# Nanobody variants against a Pseudoalteromonas DUF3135 domain-containing protein

Target sequence: MLVADYIETALNVAKKFELLRNPLLQELYLRRTHHEIMNKMCDPLIHNAIRKQCLEQLYKPLLALKRFYKVHNNTAQFLILEREARILSHEFNPF

Starting nanobody, numbered sequentially along the chain rather than by an antibody scheme: EVQLVESGGGLVQPGGSLRLSCAASGFTFENYYMSWVRQAPGKGLEWIGRIYLYGIAKYNPSLESLVTISRDNSKNTLYLQMNSLRAEDTATYYCAREDVGDYSSSGLGGLDVWGQGTTVTVSS

The two are predicted to dock like this:
């Protein structure tokens, strides 16, 4: 299964909550998507090809989180998530 | 006031297991990396490992098979699970806070707040 297909499906769920004006659930699903991708990227028990896809696709949930936190005046939270993603990408790089 | 308080230390038999806790207060616990460090009597500090924001952890390679670090952000608590304990694991164990932007691959740099420590003694 492609990591990109998982991300598309999960981000569509988050978009549904945006359209329903439910920012708490929108944030929950955006962060869940991001955490799942990070966990797979950093997990040595996951096949390396999948870990590489996770690293390559990580920008997608991050961009969605960036837009969300900008709209809700919490750019500081996005910067924390982005910095951690950069650090963990380096510390657990599958390439 | 930023505080870290370790607990759960004590006497344990060789081959035993122990779980240490570190209660955090005075800061947004979920936004910080956390580490465990130990110091055996008469020895220097030894970094055990770091836990990142989401539960991913990185360990001192010499200790990786013996320890597991976890966190519960809803309880502001850091944990250290130790298994198959040996006499050389006798030490004072500290939890410490690390700023995300001040990370160190060696594990001891950037630790800005320390707890008082809890003592673990592994003896027959």
């Amino acid at each position: 299964m492609l990591v990109a297909d998982y991300i598309e499906t999960a981000l569509n769920v988050a978009k549904k909550f945006e359209l329903l004006r439910n920012p708490l659930l929108q944030e929950l699903y955006l962060r869940r998507t991001h955490h799942e991708i990070m966990n797979k990227m950093c997990d040595p028990l996951i096949h390396n090809a999948i870990r590489k896809q996770c690293l390559e696709q990580l920008y997608k949930p991050l961009l969605a989180l960036k837009r969300f936190y900008k709209v809700h005046n919490n750019t500081a939270q996005f910067l924390i998530l982005e910095r951690e993603a950069r650090i963990l990408s380096h510390e657990f790089n599958p390439f | 006031e930023v505080q870290l308080v370790e607990s759960g230390g004590g006497l344990v038999q060789p081959g035993g297991s122990l779980r240490l806790s570190c209660a955090a207060s005075g800061f947004t616990f979920e936004n910080y990396y956390m580490s465990w460090v130990r110091q055996a009597p008469g020895k220097g500090l030894e970094w055990i490992g770091r836990i990142y924001l989401y539960g991913i952890a990185k360990y001192n390679p010499s200790l990786e098979s013996l320890v597991t670090i976890s966190r519960d952000n809803s309880k502001n608590t850091l944990y250290l699970q130790m298994n198959s304990l040996r006499a050389e694991d006798t030490a004072t164990y500290y939890c410490a806070r690390e700023d995300v932007g001040d990370y160190s691959s060696s594990g001891l740099g950037g630790l800005d707040v320390w707890g008082q420590g809890t003592t673990v003694t592994v003896s027959s």

All structures and changes in binding described here come from computation, not experiment.

## CDR2 and the flanking loops

The first candidate combines Y54->F with Y103->I and is predicted to be strongly deleterious. In the parent, binder Y54 in CDR2 rests against target H35, L81 and E84, while binder Y103 in CDR3 lies on target I87 and E91. With a hydroxyl gone from one site and an aromatic ring from the other, the nanobody cannot be placed reliably. Either loss could be responsible.

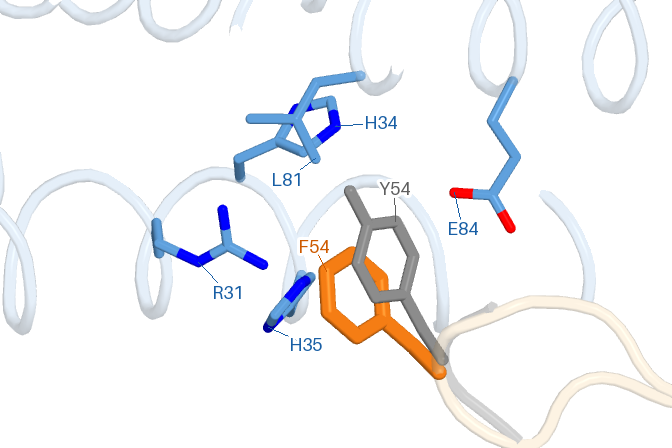
Y54->F on the parent's pose near target H35, L81 and E84, with the old side chain gray, the new one orange and target residues blue. The close-ups each come from a single predicted structure, whose polar contacts are dashed; a bond that most other predictions lack is treated as absent in the text.

Y52->K, again on the starting design, is computed to be highly unfavorable. The tyrosine covers target L88 and F92, and the lysine variant has no dependable pose. A flexible, charged side chain is probably a poor replacement for a ring on this nonpolar patch.

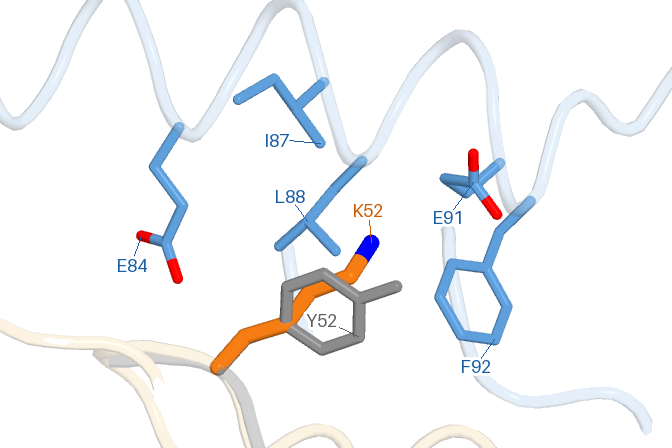
Y52->K overlaid on the parent's pose, beside target L88, E91 and F92.

Pairing L53->K with Y54->R is also predicted to be very deleterious. Both original residues touch target E84, and binder L53 hydrogen-bonds to it through the backbone. Positive charges might seem natural partners for a glutamate, but no convincing complex forms, which suggests that charge cannot replace the packing here.

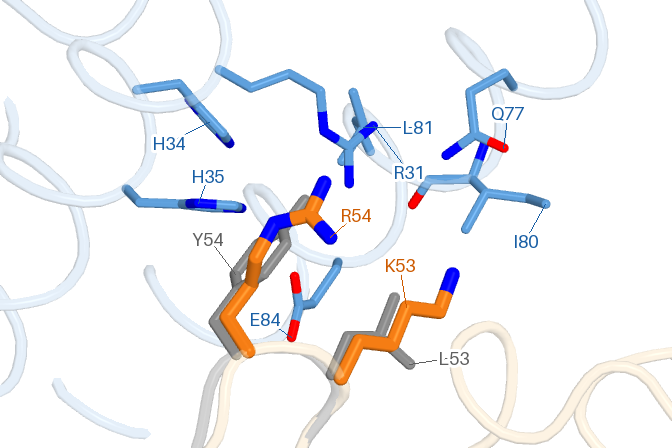
L53->K and Y54->R on the parent's pose, with target H35, I80, L81 and E84.

On its own, Y54->D is computed to be strongly unfavorable. The model gives no trustworthy placement, so the reason must be inferred: aspartate removes the ring that meets target H35 and L81 and would put a negative charge near target E84.

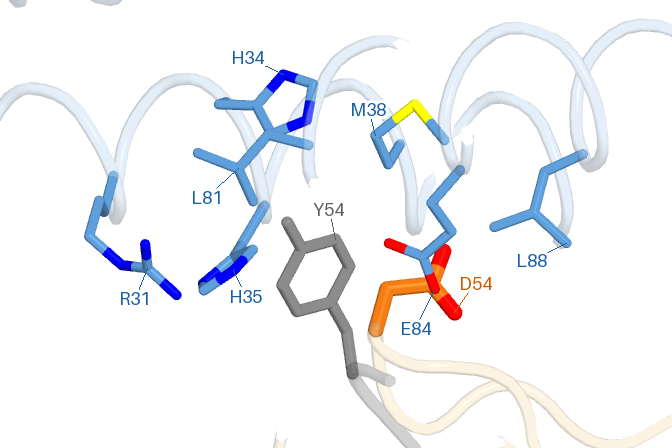
Y54->D superposed on the parent among target H35, L81 and E84.

The next candidate carries Y52->R and V100->T, and the predicted effect is severely deleterious. In the parent, binder Y52 meets target L88 and F92, and binder V100 leans on target R83. The variant's pose is uncertain. The result echoes lysine at position 52, although the threonine may contribute too.

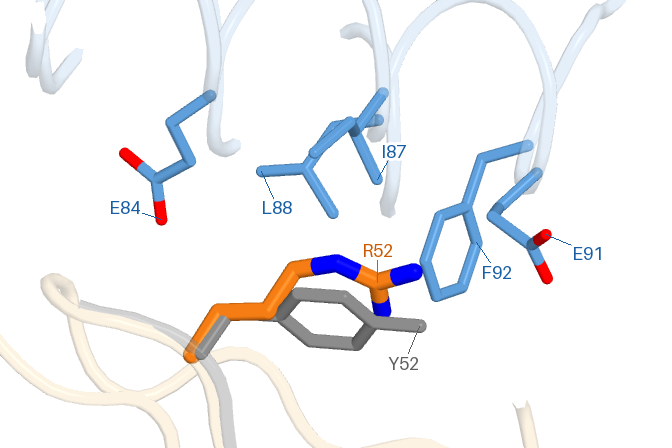
Y52->R on the parent's pose, facing target L88, E91 and F92.

N31->I together with L53->N is computed to be very unfavorable. Binder N31 in CDR1 originally touches target I80, and binder L53 sits against target E84. Isoleucine looks a reasonable neighbor for I80, but without a reliable model of the complex, neither substitution can be judged separately.

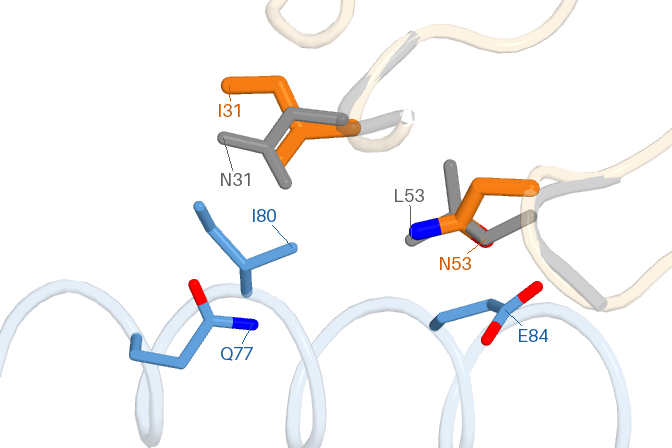
N31->I and L53->N overlaid on the parent near target Q77, I80 and E84.

Y54->F alone is predicted to be strongly deleterious. Phenylalanine retains the ring that lies against target H35, L81 and E84, yet the nanobody no longer settles into a credible pose. This implicates the hydroxyl, although the parent's contacts show no hydrogen bond that would explain its importance.

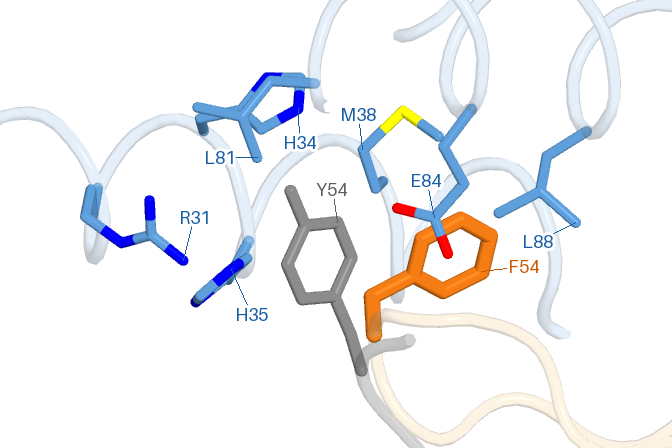
Y54->F on the parent's pose, surrounded by target R31, H35, L81 and E84.

## The helical face around target E84 and I87

Combining Y33->F with Y103->R is computed to be favorable, and this candidate becomes the parent. Binder F33 keeps the tyrosine's contacts with target E84 and I87, while binder R103 stays on I87 but no longer packs against target E91. Nearby, binder Y52 gains a hydrogen bond to E91 and binder I56 reaches target L88, though binder Y54 loses touch with E84. CDR2 may be seated better, but the credit cannot yet be divided between the substitutions.

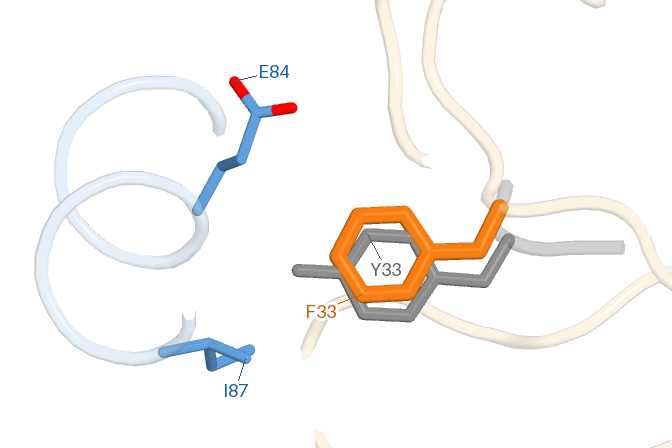
Y33->F beside target E84 and I87.

On this new parent, Y52->F with Y54->D is predicted to be highly deleterious. The first removes the hydroxyl from a residue that hydrogen-bonds to target E91, and the second removes the ring lying on target H35. No reliable pose emerges. Since Y54->D was already damaging alone, this says little about phenylalanine at position 52.

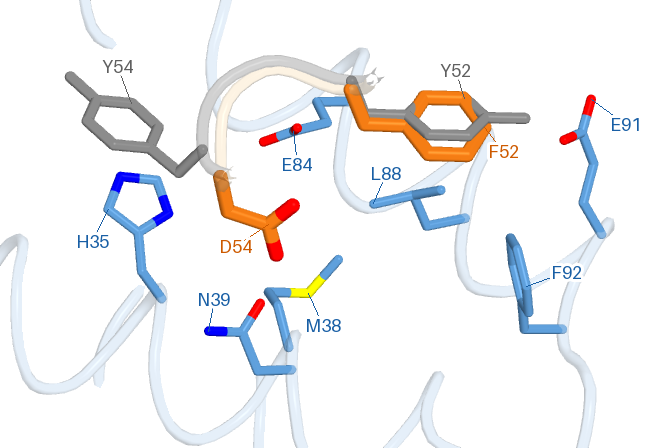
Y52->F and Y54->D on the parent's pose, with target H35, L88 and E91.

For N31->Q plus Y54->P, the computed effect is very unfavorable. Binder Q31 still touches target I80 but lacks the asparagine's hydrogen bond to target Q77. The proline gives up target H35 and only grazes target N39. Binder I56 also loses target M38, and new packing of binder Y52 on target E91 and binder K58 on target F92 evidently does not compensate.

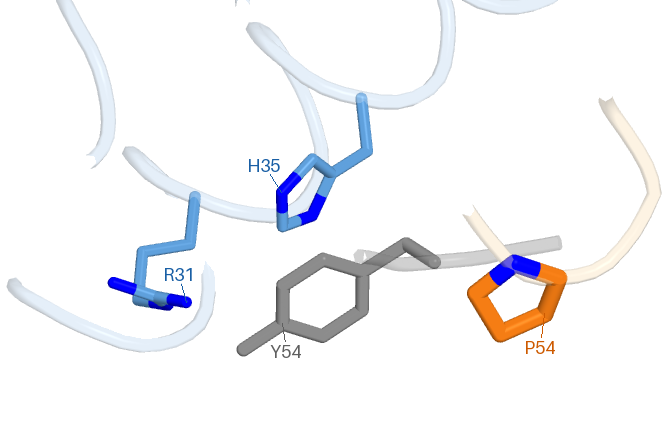
Y54->P near target R31 and H35.

L53->F and I56->L together are predicted to be severely deleterious. In the parent, binder L53 rests on target E84, and binder I56 nestles among target M38, N39, C42, L88 and F92. Both replacements are hydrophobic, yet the complex becomes uncertain, so size or branching probably matters at one or both sites.

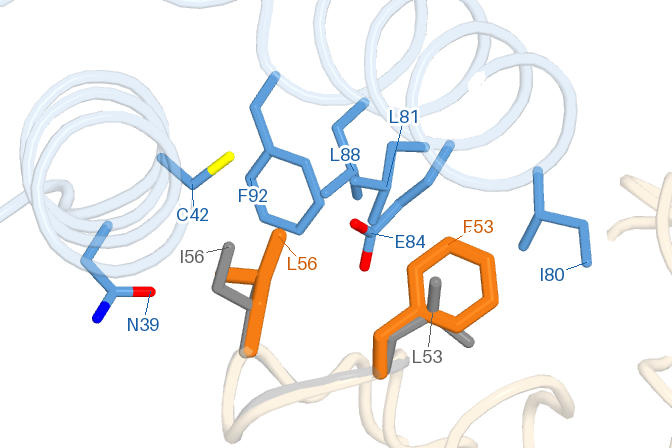
L53->F and I56->L superposed on the parent near target C42, E84, L88 and F92.

A candidate with N31->V and Y54->D is computed to be strongly unfavorable. Valine has no polar group to take over binder N31's hydrogen bond to target Q77, and aspartate again removes the ring from target H35. There is no dependable pose, and the aspartate alone could account for that.

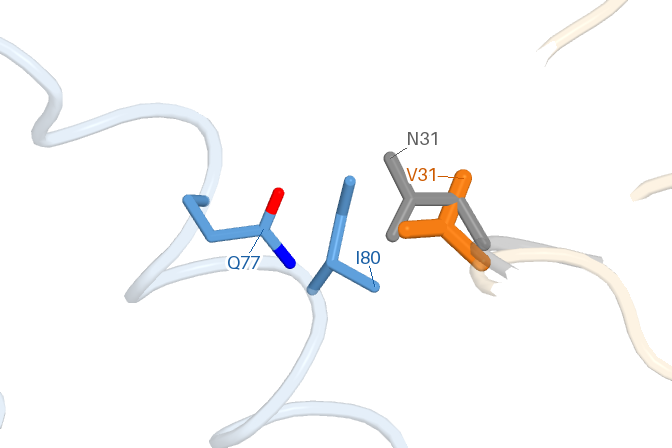
N31->V on the parent's pose, next to target Q77 and I80.

## CDR3 and CDR1 along the helix from target L79 to E91

The single substitution G101->L is predicted to be beneficial and is carried forward. Glycine hardly reaches target R83, whereas leucine lies against target L79, I80 and R83. Binder V100 also picks up I80, and binder K58 meets target F92. The likely gain is that a nonpolar side chain now covers helix surface that glycine left open.

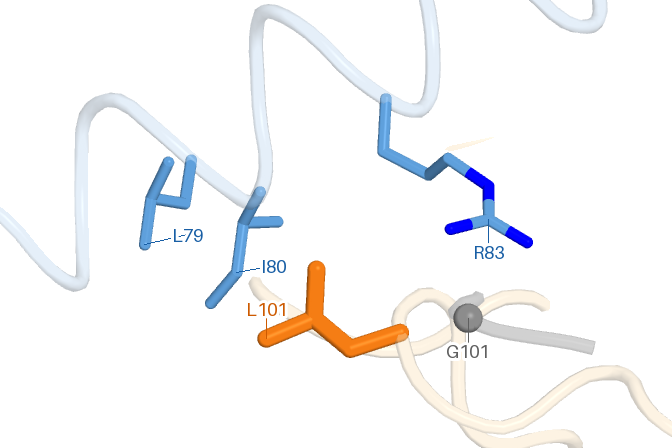
G101->L against target L79, I80 and R83.

Next, F33->H with R103->Y is computed to be highly unfavorable. Histidine hydrogen-bonds to target E84 but loses the phenylalanine's contact with target I87. Binder R103, which in this parent forms a salt bridge with target E91, gives way to a tyrosine that hydrogen-bonds to E91 and still touches I87.

The effects spread to CDR2. Binder Y52 loses its hydrogen bond to target E91, and binder I56 comes away from target M38 and L88. In exchange, binder Y54 gains target M38 and E84, and binder K58 forms a salt bridge with E91. New polar contacts apparently do not make up for what is lost.

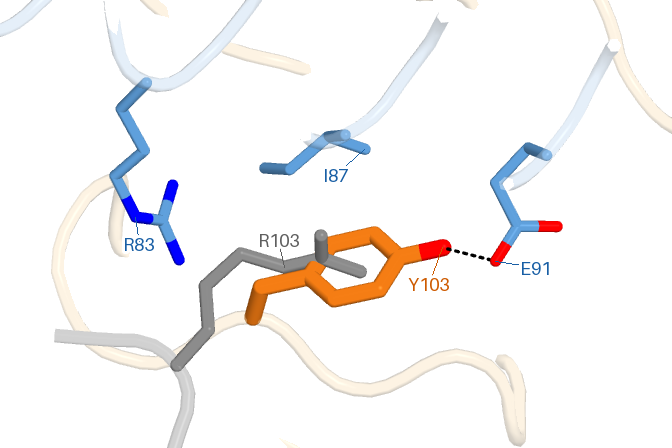
R103->Y with target R83, I87 and E91.

F33->Y by itself is predicted to be strongly deleterious. Like histidine, tyrosine here keeps target E84 and loses target I87. Binder I56 also loses target L88, and binder V100 loses target I80 and R83. Only a hydroxyl has been added, so position 33 seems to prefer a wholly nonpolar ring, which fits both paired candidates that altered it.

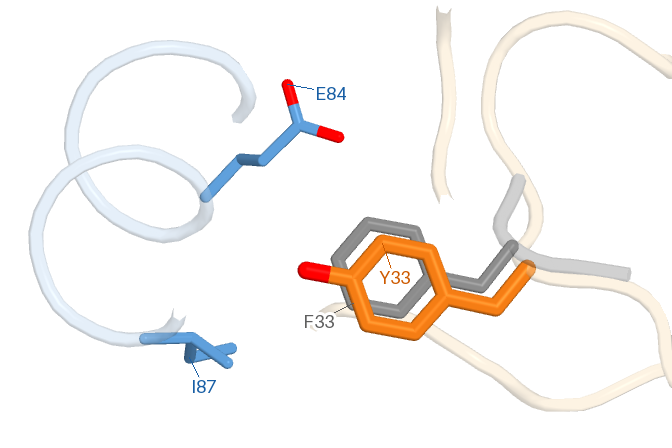
F33->Y next to target E84 and I87.

When A57->L accompanies R103->Y, the result is computed to be favorable, and both pass into the parent. Binder Y103 replaces the salt bridge to target E91 with a hydrogen bond and packs against both E91 and target I87. Binder L57, like the alanine, only brushes target F92. Binder V100 gains target E84, while binder K58 loses F92 and binder L101 loses target L79.

The contacts do not settle which substitution helps. They do show that tyrosine can be accommodated at position 103, making histidine the likelier culprit in the F33->H pair.

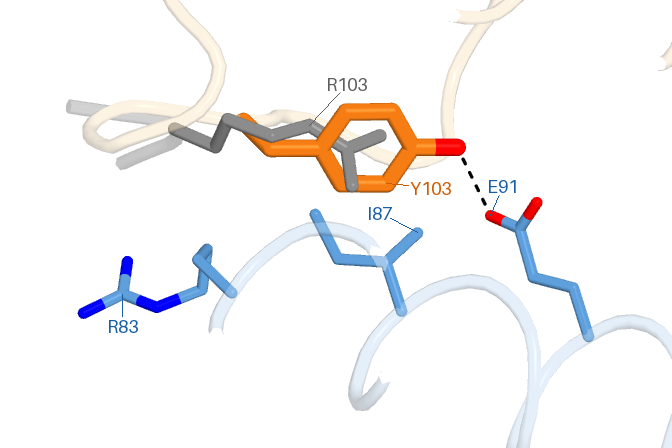
R103->Y alongside target R83, I87 and E91.

## The rim and the patch around target F92

E30->T with K58->A is predicted to be deleterious, though less so than the other rejected candidates. Binder E30 only skims target R31, as binder K58 does target E91, and neither replacement holds a steady contact. Each original residue faces an opposite charge, so the loss may be one of longer-range electrostatic attraction.

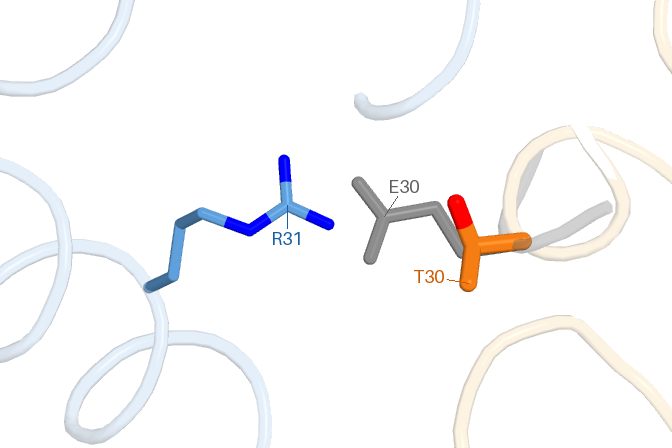
E30->T near target R31.

The combination of Y52->D and I56->N is computed to be very unfavorable. In the parent, both residues cover target L88 and F92, with the tyrosine also hydrogen-bonding to target E91 and the isoleucine reaching target M38, N39 and C42. Neither polar replacement keeps a lasting contact, and the nanobody adopts a different pose, as might be expected if this hydrophobic patch anchors it.

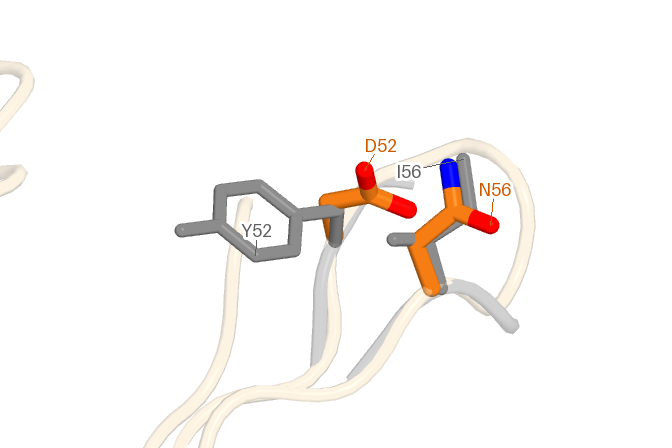
Y52->D and I56->N, with the parent laid onto the candidate's pose.

## What this target asks of a binder

The best design overall is the candidate that introduced A57->L and R103->Y. It differs from the start by Y33->F, A57->L and G101->L, with position 103 back at tyrosine, and its predicted binding is far better, with a confidently modelled interface.

Final sequence: EVQLVESGGGLVQPGGSLRLSCAASGFTFENYFMSWVRQAPGKGLEWIGRIYLYGILKYNPSLESLVTISRDNSKNTLYLQMNSLRAEDTATYYCAREDVLDYSSSGLGGLDVWGQGTTVTVSS

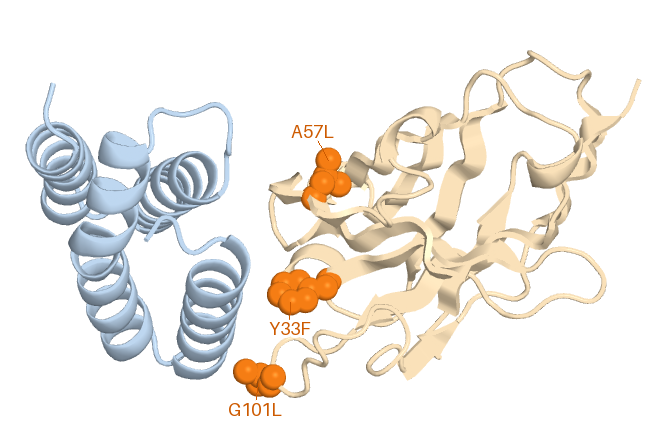
The final complex, with the target pale blue, the binder pale orange and the side chains that differ from the start as orange spheres.

The predictions favor a binder that covers the nonpolar parts of the target's helices and places hydrogen bonds beside them. In CDR2, that means tyrosine at 52, lying on target L88 and F92 and bonding to target E91, and isoleucine at 56, reaching from that patch to target M38, N39 and C42. Binder L53 holds target E84 through packing and a backbone hydrogen bond. Position 54 favors tyrosine even over phenylalanine. In the final model it rests on target H35 and hydrogen-bonds to target R31, a possible reason for the hydroxyl's importance.

In CDR1, the predictions favor phenylalanine at 33 against target E84 and I87, with binder N31 retained at target Q77 and I80. In CDR3, they favor leucine over glycine at 101, where it finally packs against target R83 and makes a backbone hydrogen bond to it. Binder V100 covers target I80, R83 and E84, and binder Y103 spans target I87 and E91, where arginine is also accommodated.

The evidence is clearest at binder positions 33, 52, 54 and 101, since the others changed only in pairs. The predictions argue against charged residues at 52 or 54 and against a more polar ring at 33. More tentatively, they disfavor reshaping the side chains at 53 and 56 together or removing both rim charges at 30 and 58.